# Designing a minibinder against an actinomycete response regulator

Target sequence: IAEFARRRPAPDPAQATGLLTPRERDIVRLLAEGMSNSEIAAALHVEQSTVKSHLGRAMTKLGTRDRVQTVVWAYRTGVAGGA

Starting binder: SDEALKRSLLRAIRRARRRKRRLEAALAAGGGENAEAEAEAEEDNNWSIGDLERLIRPLTSLLREVIRRMRERRRRHQ

Computed backbone of the complex, before any changes:
């Protein structure tokens, strides 16, 4: 049944954090500071296409539908906002 | 720490507001061509004006909460 995919709440924060690769976490942190794809690419010394790919994968893993949801998740879980 | 969280939220809100102003200025200057610019932002999975508006609200709310917590901690320091 597809109910899981359509209505799934955000995963448990500890489990969701473990699903992200280190690079995906870096991109989510920079996204949470309000950076555009080009700014993130410059900061990480990669191409924008790489940023788009990693962000897309992160969003799929987190179950977030857009970058706004992804940023809110990051602050709520402590992935963003420092130590 | 709340100090680091406060700094991060301030940076994010500042960037979001600045980008929103730039996009709004471009929209006002371009008229109909700004619909195409908005589509390009969406296609590149980048920030749109609508996204920025939806972002600023919850981040500002969280910032207010962090500041309140820091003020309460100062009162209890003694």
């Amino acid at each position: 049944i597809a109910e899981f995919a359509r209505r799934r709440p955000a995963p448990d924060p500890a489990q969701a954090t473990g699903l992200l690769t280190p690079r995906e976490r870096d991109i989510v942190r920079l996204l949470a500071e309000g950076m555009s794809n080009s700014e993130i690419a410059a900061a990480l010394h990669v191409e924008q296409s790489t940023v788009k790919s990693h962000l897309g994968r992160a969003m799929t893993k987190l179950g977030t539908r857009d970058r706004v949801q992804t940023v809110v998740w990051a602050y709520r879980t402590g992935v963003a906002g420092g130590a | 720490s709340d100090e680091a969280l406060k700094r991060s939220l301030l940076r994010a809100i500042r960037r979001a507001r600045r980008r929103k102003r730039r996009l709004e200025a471009a929209l006002a200057a371009g008229g109909g061509e700004n619909a195409e610019a908005e589509a390009e932002a969406e296609e590149d999975n980048n920030w749109s004006i609508g996204d920025l508006e939806r972002l600023i609200r919850p981040l500002t709310s969280l910032l207010r909460e962090v500041i309140r917590r820091m003020r309460e901690r100062r009162r209890r320091h003694q």

The target is a response regulator transcription factor from Actinomycetes, possibly just one domain of it. The site combines a nonpolar patch (Leu31, Val68, Val71, Val72, Tyr75), a stretch from Ala32 to Asn37, and charged residues such as Glu39, Asp66 and Arg67. The 78-residue binder meets it with helix 1, helix 3 and the loop after helix 2.

Every structure and binding effect here is a computational prediction rather than a measurement. Substituted residues are the binder's and the residues they contact are the target's. Each variant is built on the current lead, the best design up to that point.

## The loop and its neighbors

The starting design receives R19K+N45G. Arg19 hydrogen-bonds to the Gly34 backbone and forms a salt bridge with Glu39, while Asn45 grazes Asn37 and Arg67. The pair is likely an improvement, and it becomes the current lead. Lys19 keeps only the hydrogen bond, but the Gly45 backbone now bonds to both Asn37 and Arg67. Having no side chain may let the loop settle closer, although the two substitutions are not separated.

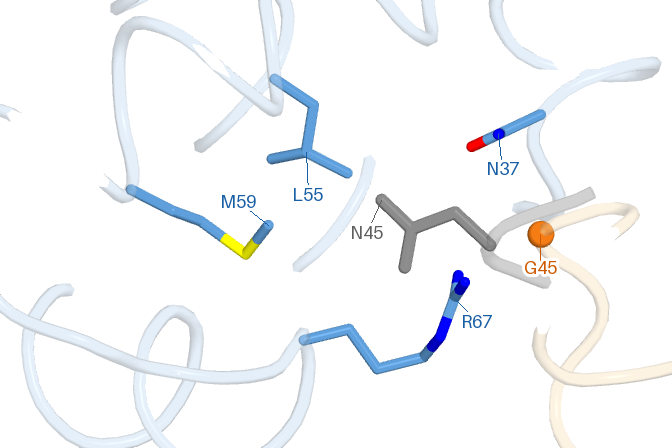
N45G near target Asn37 and Arg67, with the old side chain in gray, the new residue in orange and target residues in blue. Throughout, dashed lines are the polar contacts of just the one model drawn; a bond that most other predictions lack is treated as absent in the text.

In L5Q+N46Y, Leu5 starts out packed and backbone-bonded to Gly81, and Asn46 brushes Ser36 and Arg67. Neither the variant nor the current lead is predicted to be the better binder, so the lead stays. Gln5 bonds to the Tyr75 backbone instead, and Tyr46 hardly reaches Arg67. The new bond may offset the losses, which include the binder loop's bonds to Asn37 and Met35.

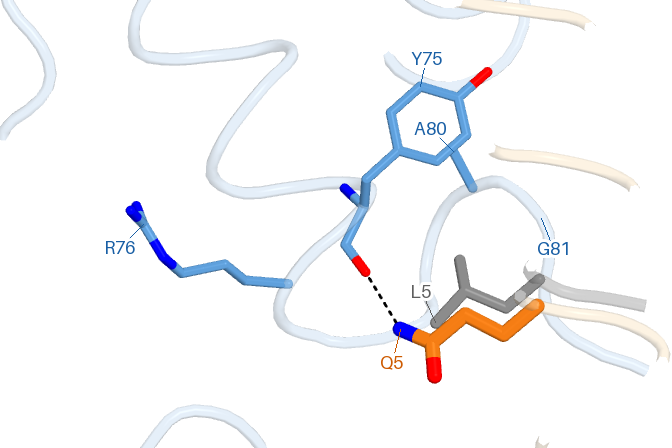
L5Q with target Tyr75, Arg76, Ala80 and Gly81.

G45H+W47Y+L59V replaces Gly45, with its backbone bonds; Trp47, which packs on Leu31, Arg67, Val68 and Val71 and bonds to the Met35 backbone; and Leu59, which rests on Tyr75. If tested, it should come out far behind the current lead. The binder shifts: His45 makes no steady contact, Tyr47 lies against Ser36, and Val59 just reaches Val71. Losing both loop anchors together is a plausible cause.

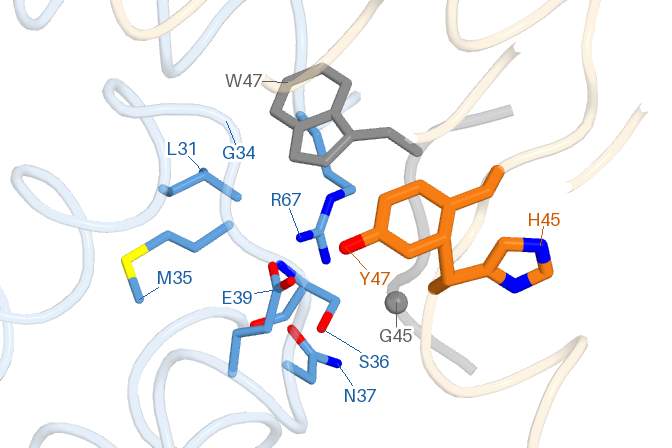
W47Y and G45H with target Leu31, Gly34 to Asn37, and Arg67.

D44N+G50S+I67R involves Asp44, which grazes Asn37 and Gln48, and Gly50 and Ile67, which have no steady target contact. The predicted outcome is an improvement, and this becomes the current lead. Contacts do not explain it, since they are unchanged at all three positions. Removing a negative charge, steadying helix 3 or making the surface more polar could each contribute.

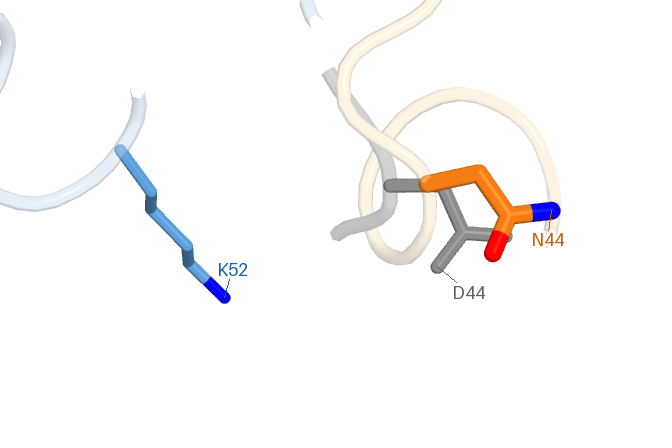
D44N with target Lys52.

G45R+R54K alters Gly45, bonded to Asn37 and Arg67, and Arg54, which pairs with Asp66 and packs on Val68. It is likely a major setback. Arg45 loses the Asn37 bond and brings positive charge close to target Lys52, while Lys54 keeps the packing but not the salt bridge. Repulsion and lost polar contacts probably add up.

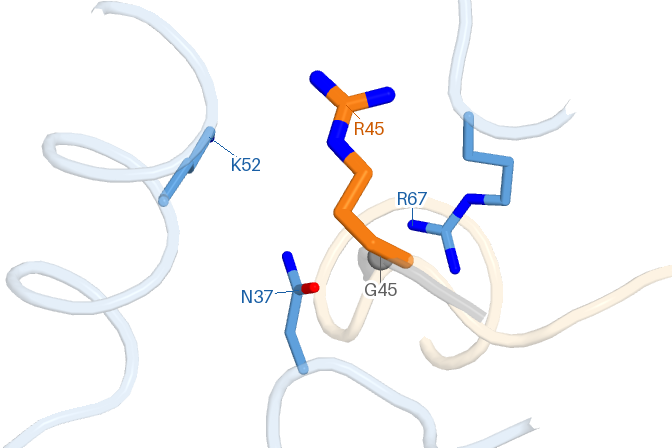
G45R with target Asn37, Lys52 and Arg67.

## Helix 1 and the rim of the site

S8L+R15I replaces Ser8, which sits against Gly81, and Arg15, which packs on Glu33 and bonds to the backbones of Ala32 and Glu33. Of the two designs, the predicted better binder is the current lead. Both new side chains make only glancing contact, and binder Leu5 loses its hold on Gly81. These nonpolar residues seem to offer little in return for the lost bonds.

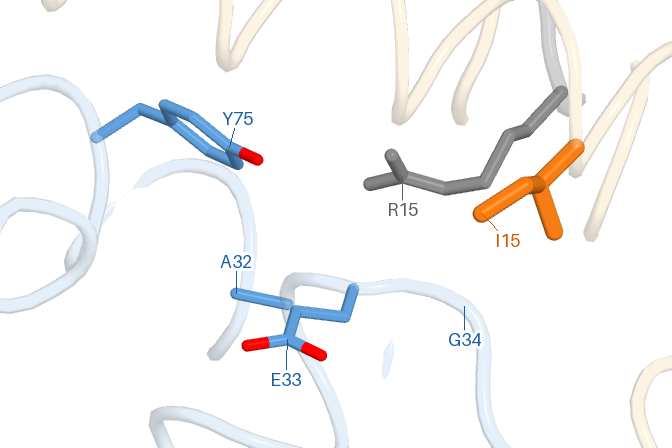
R15I with target Ala32, Glu33, Gly34 and Tyr75.

S8F+D51W+L59I changes Ser8 beside Gly81, Leu59 on Tyr75, and Asp51, which pairs with Arg67 and packs on Val68. It should finish far behind the current lead. No reliable bound arrangement emerges, so the contacts cannot be read. Two large rings may crowd the interface, and tryptophan cannot form a salt bridge.

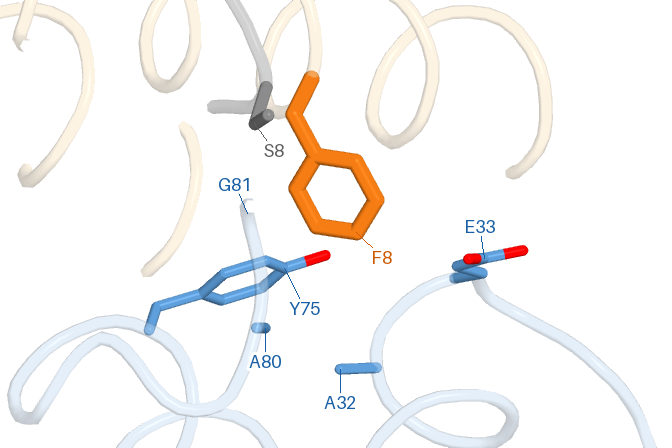
S8F with target Ala32, Glu33, Tyr75, Ala80 and Gly81.

In S8A+G30R+L62F, the original Ser8 touches Gly81, Gly30 has no steady contact, and Leu62 packs on Tyr75 and Arg76. Predicted binding is essentially unchanged, and the lead stays. Ala8 and Phe62 keep the same partners, and Arg30 finds none. A new salt bridge from binder Glu65 to Arg76 may balance binder Leu5's lost bond to Gly81.

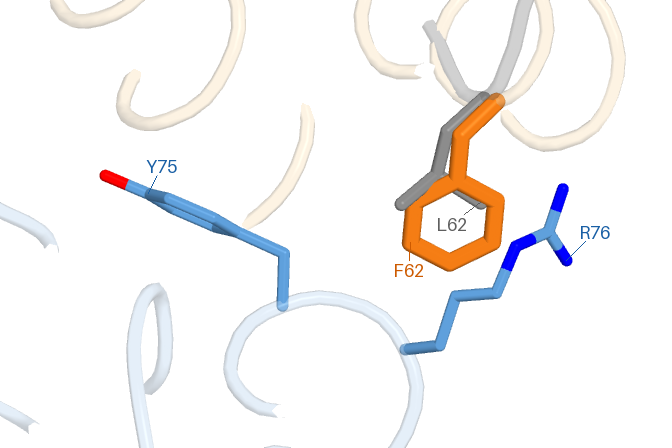
L62F with target Tyr75 and Arg76.

S8A+N46A+R73E covers Ser8 at Gly81, Asn46 lightly touching Ser36 and Arg67, and Arg73, which has no steady contact. It is likely a wash and is not carried forward. The contacts stay the same, suggesting that the Ser8 hydroxyl and the Asn46 amide contribute little.

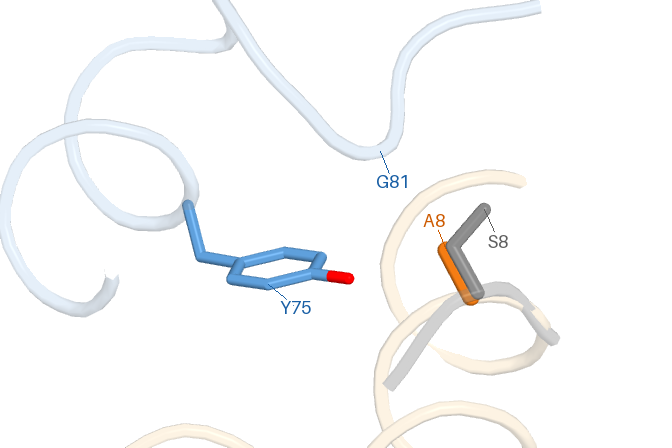
S8A with target Tyr75 and Gly81.

## The center of the site

N44S+G45V changes Asn44, which skims Asn37 and Gln48, and the backbone-bonded Gly45. The current lead is predicted to be by far the better binder. Ser44 loses contact, and Val45 only grazes Arg67, with both bonds gone. A branched side chain probably disfavors the close approach that glycine allows.

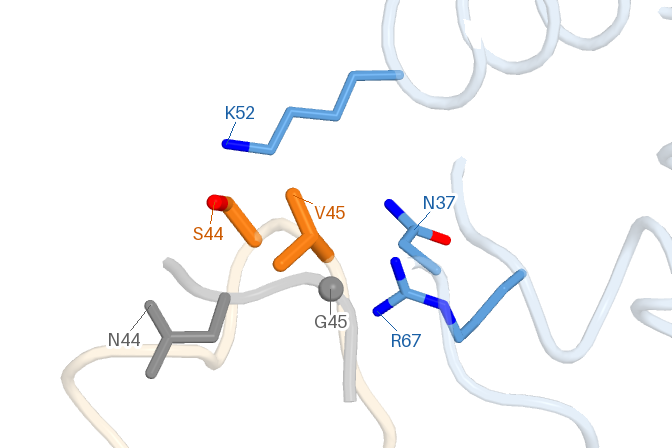
G45V and N44S with target Asn37, Lys52 and Arg67.

K19A+E43K+L55F replaces Lys19, bonded to Gly34; Glu43, just touching Lys52; and Leu55, packed on Val68 and Val71. In a test, it should fall far behind the current lead. Ala19 loses its bond, Lys43 sits near a like charge, and Phe55 leaves Val68 for Ala32 and Gly34. Binder Trp47 also loses Val71, hinting that the ring disturbs the central packing.

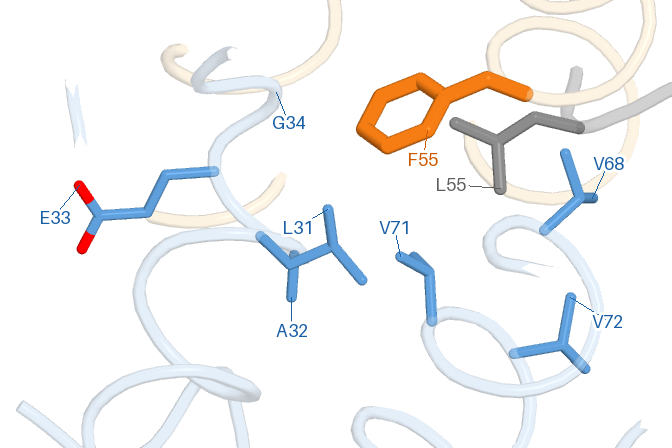
L55F with target Leu31 to Gly34, Val68, Val71 and Val72.

R15F+K19L+W47Y alters three residues that bond to target backbone: Arg15 at Ala32 and Glu33, Lys19 at Gly34, and the broadly packed Trp47 at Met35. The predicted result is a steep decline. Phe15 rests on Gly34 and Leu19 loses contact. Tyr47 bonds to the Leu31 backbone and packs on Gly34 and Arg67, but misses both valines. Fewer hydrogen bonds and thinner nonpolar coverage are likely reasons.

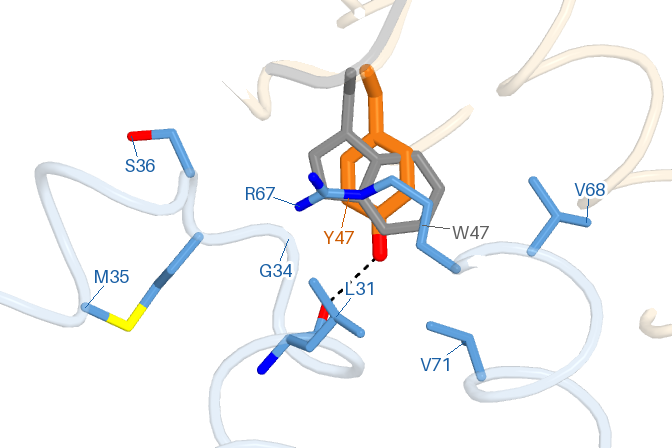
W47Y with target Leu31, Met35, Arg67, Val68 and Val71.

N44K+L55E changes Asn44, at the fringe by Asn37 and Gln48, and Leu55, on Val68 and Val71. It is likely a severe setback. The model finds no dependable placement for the binder. Burying a carboxylate against two valines would be costly, though Lys44 may also contribute.

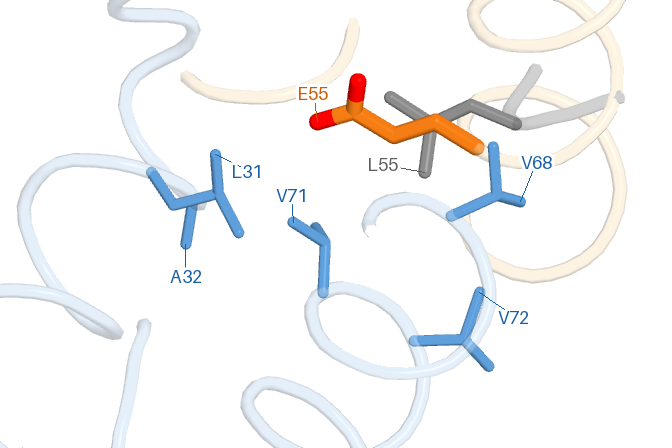
L55E laid onto the current lead's pose, with target Leu31, Val68, Val71 and Val72.

A12V+W47M replaces Ala12, against Tyr75, and Trp47, which spans Leu31, Met35, Arg67, Val68 and Val71. Between this variant and the current lead, the prediction favors the lead. Val12 keeps its contact, but Met47 reaches only Arg67 and Val68, and binder Gly45 loses its Asn37 bond. Methionine lacks tryptophan's broad face and ring NH, which may account for the drop.

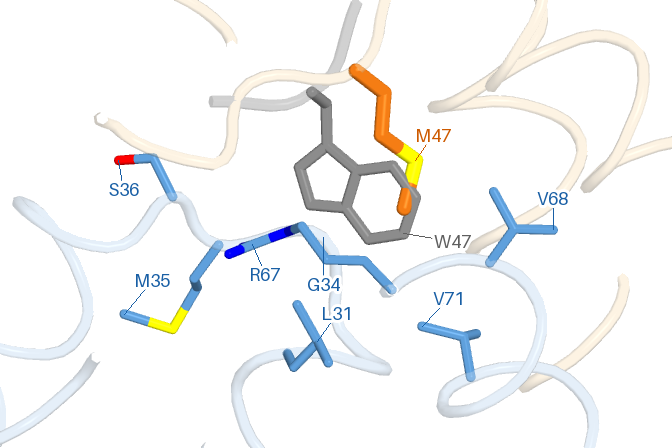
W47M with target Leu31, Met35, Arg67, Val68 and Val71.

## Around target Tyr75 and Val68

A12T+N44Q+D51R changes Ala12 on Tyr75, Asn44 near Asn37 and Gln48, and Asp51, which pairs with Arg67 and touches Val68. It should come out behind the current lead. Thr12 gains bonds to Ala32 and Tyr75, and Gln44 remains peripheral. Arg51, however, puts a like charge against target Arg67, and binder Leu55 loses Val68. The charge reversal plausibly outweighs the new bonds.

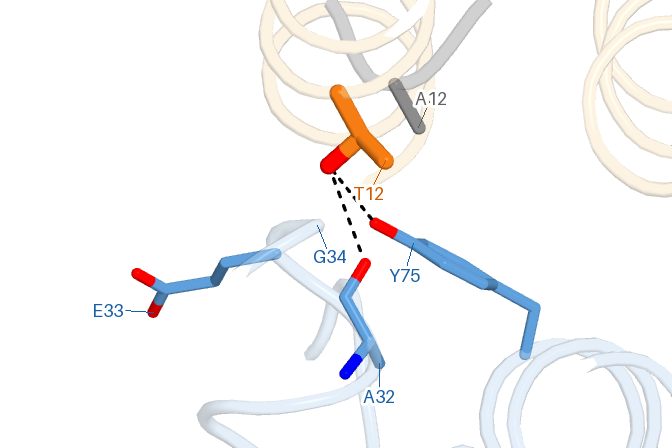
A12T with target Ala32, Glu33, Gly34 and Tyr75.

S61E+L62F replaces Ser61, which has no steady contact, and Leu62, on Tyr75 and Arg76. The computed outcome is a decline. Glu61 finds no partner, Phe62 touches only Tyr75, and helix 1 rearranges its contacts. Phe62 appeared earlier in a variant predicted to be neutral, so its effect may depend on the accompanying substitutions.

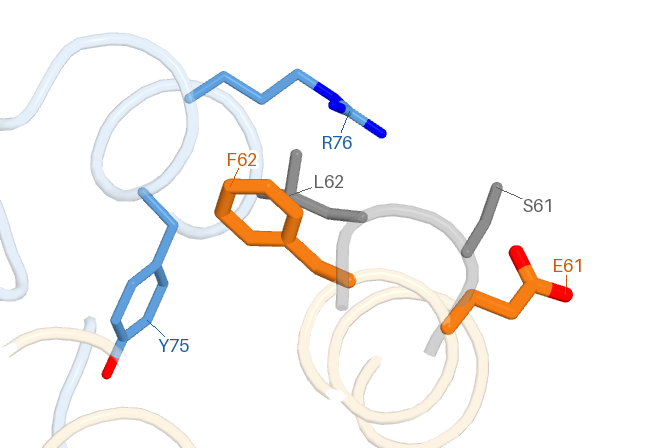
L62F and S61E with target Tyr75 and Arg76.

S8N+A12L+R15S alters Ser8 at Gly81, Ala12 at Tyr75, and Arg15 at Ala32 and Glu33. It is likely a wash, leaving the lead in place. Ser15 loses contact, but Asn8 adds a bond to the Gly81 backbone, Leu12 stays on Tyr75, and binder Ser1 bonds to Gly82. Arg15 thus seems replaceable when other contacts compensate.

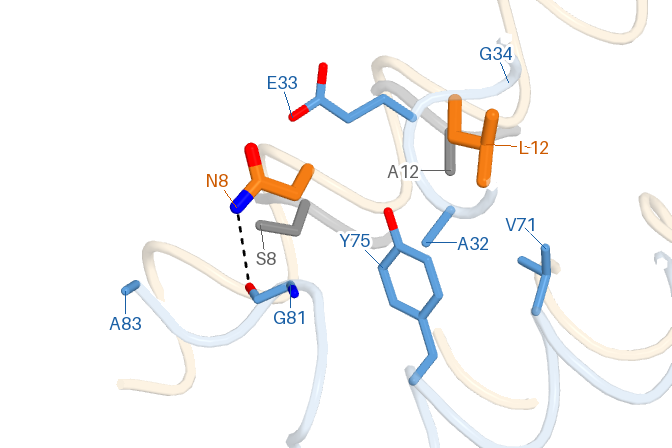
S8N and A12L with target Ala32, Glu33, Tyr75 and Gly81.

G45M+D51F+L55R replaces Gly45 at Asn37 and Arg67, Asp51 at Arg67 and Val68, and Leu55 at Val68 and Val71. The expected better binder, by a wide margin, is the current lead. The variant has no convincing docked position. Added loop bulk, a lost salt bridge and a charge on the nonpolar patch could all be responsible.

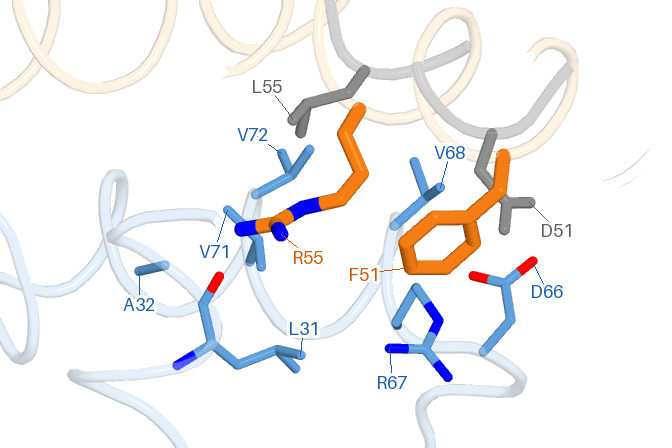
D51F and L55R laid onto the current lead's pose, with target Asp66, Arg67, Val68 and Val71.

R54Q+L62Q changes Arg54, on Asp66 and Val68, and Leu62, on Tyr75 and Arg76. If tested, it should trail the current lead by a long way. Gln54 keeps only Val68 and Gln62 only Tyr75. As with Lys54, the Asp66 salt bridge disappears, a plausible shared cause, although neither variant isolates it.

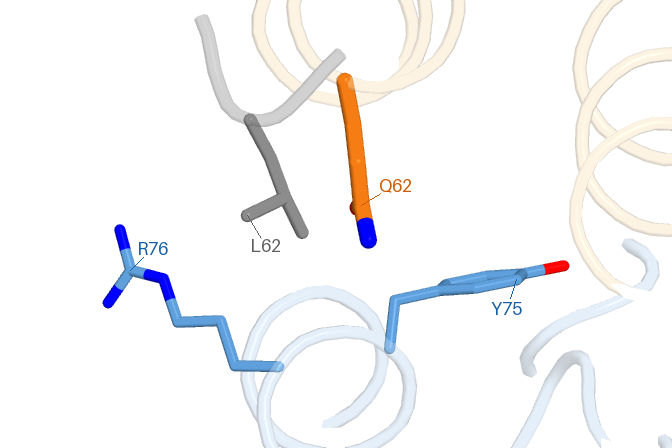
L62Q with target Tyr75 and Arg76.

## The resulting design and what the target favors

The best design overall carries R19K+N45G and D44N+G50S+I67R. It is predicted to bind far better than the start, with a confidently modelled interface.

Final binder: SDEALKRSLLRAIRRARRKKRRLEAALAAGGGENAEAEAEAEENGNWSISDLERLIRPLTSLLREVRRRMRERRRRHQ

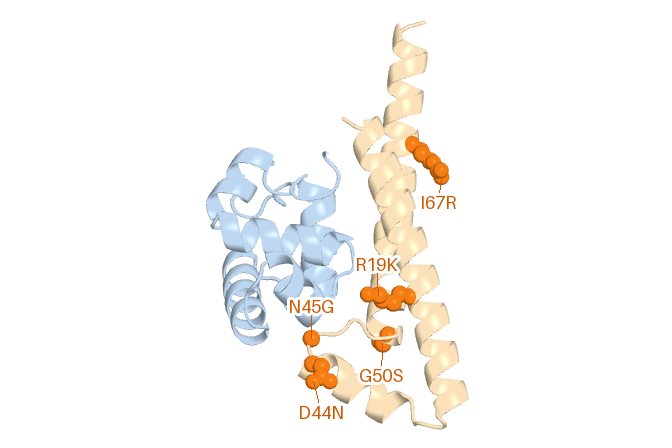
The whole final complex, with the target in pale blue, the binder in pale orange and side chains that differ from the start as orange spheres.

Because every variant combines substitutions, single-position preferences are inferences. The predictions favor glycine at binder position 45, bonding through its backbone to target Asn37 and Arg67, and tryptophan at 47, covering target Leu31, Val68 and Val71. On helix 3, they favor Leu55, Leu59 and Leu62, alongside the untested Pro58, against the target's valines and Tyr75. Binder Asp51 and Arg54 supply opposite charges for target Arg67 and Asp66.

Helix 1 appears more adaptable, provided it keeps hydrogen bonds to the target backbone, such as binder Lys19's to Gly34. The predictions disfavor side chains at binder position 45, smaller residues at 47, charge or an aromatic ring at 55, loss of either salt bridge, and positive charge facing target Lys52 or Arg67.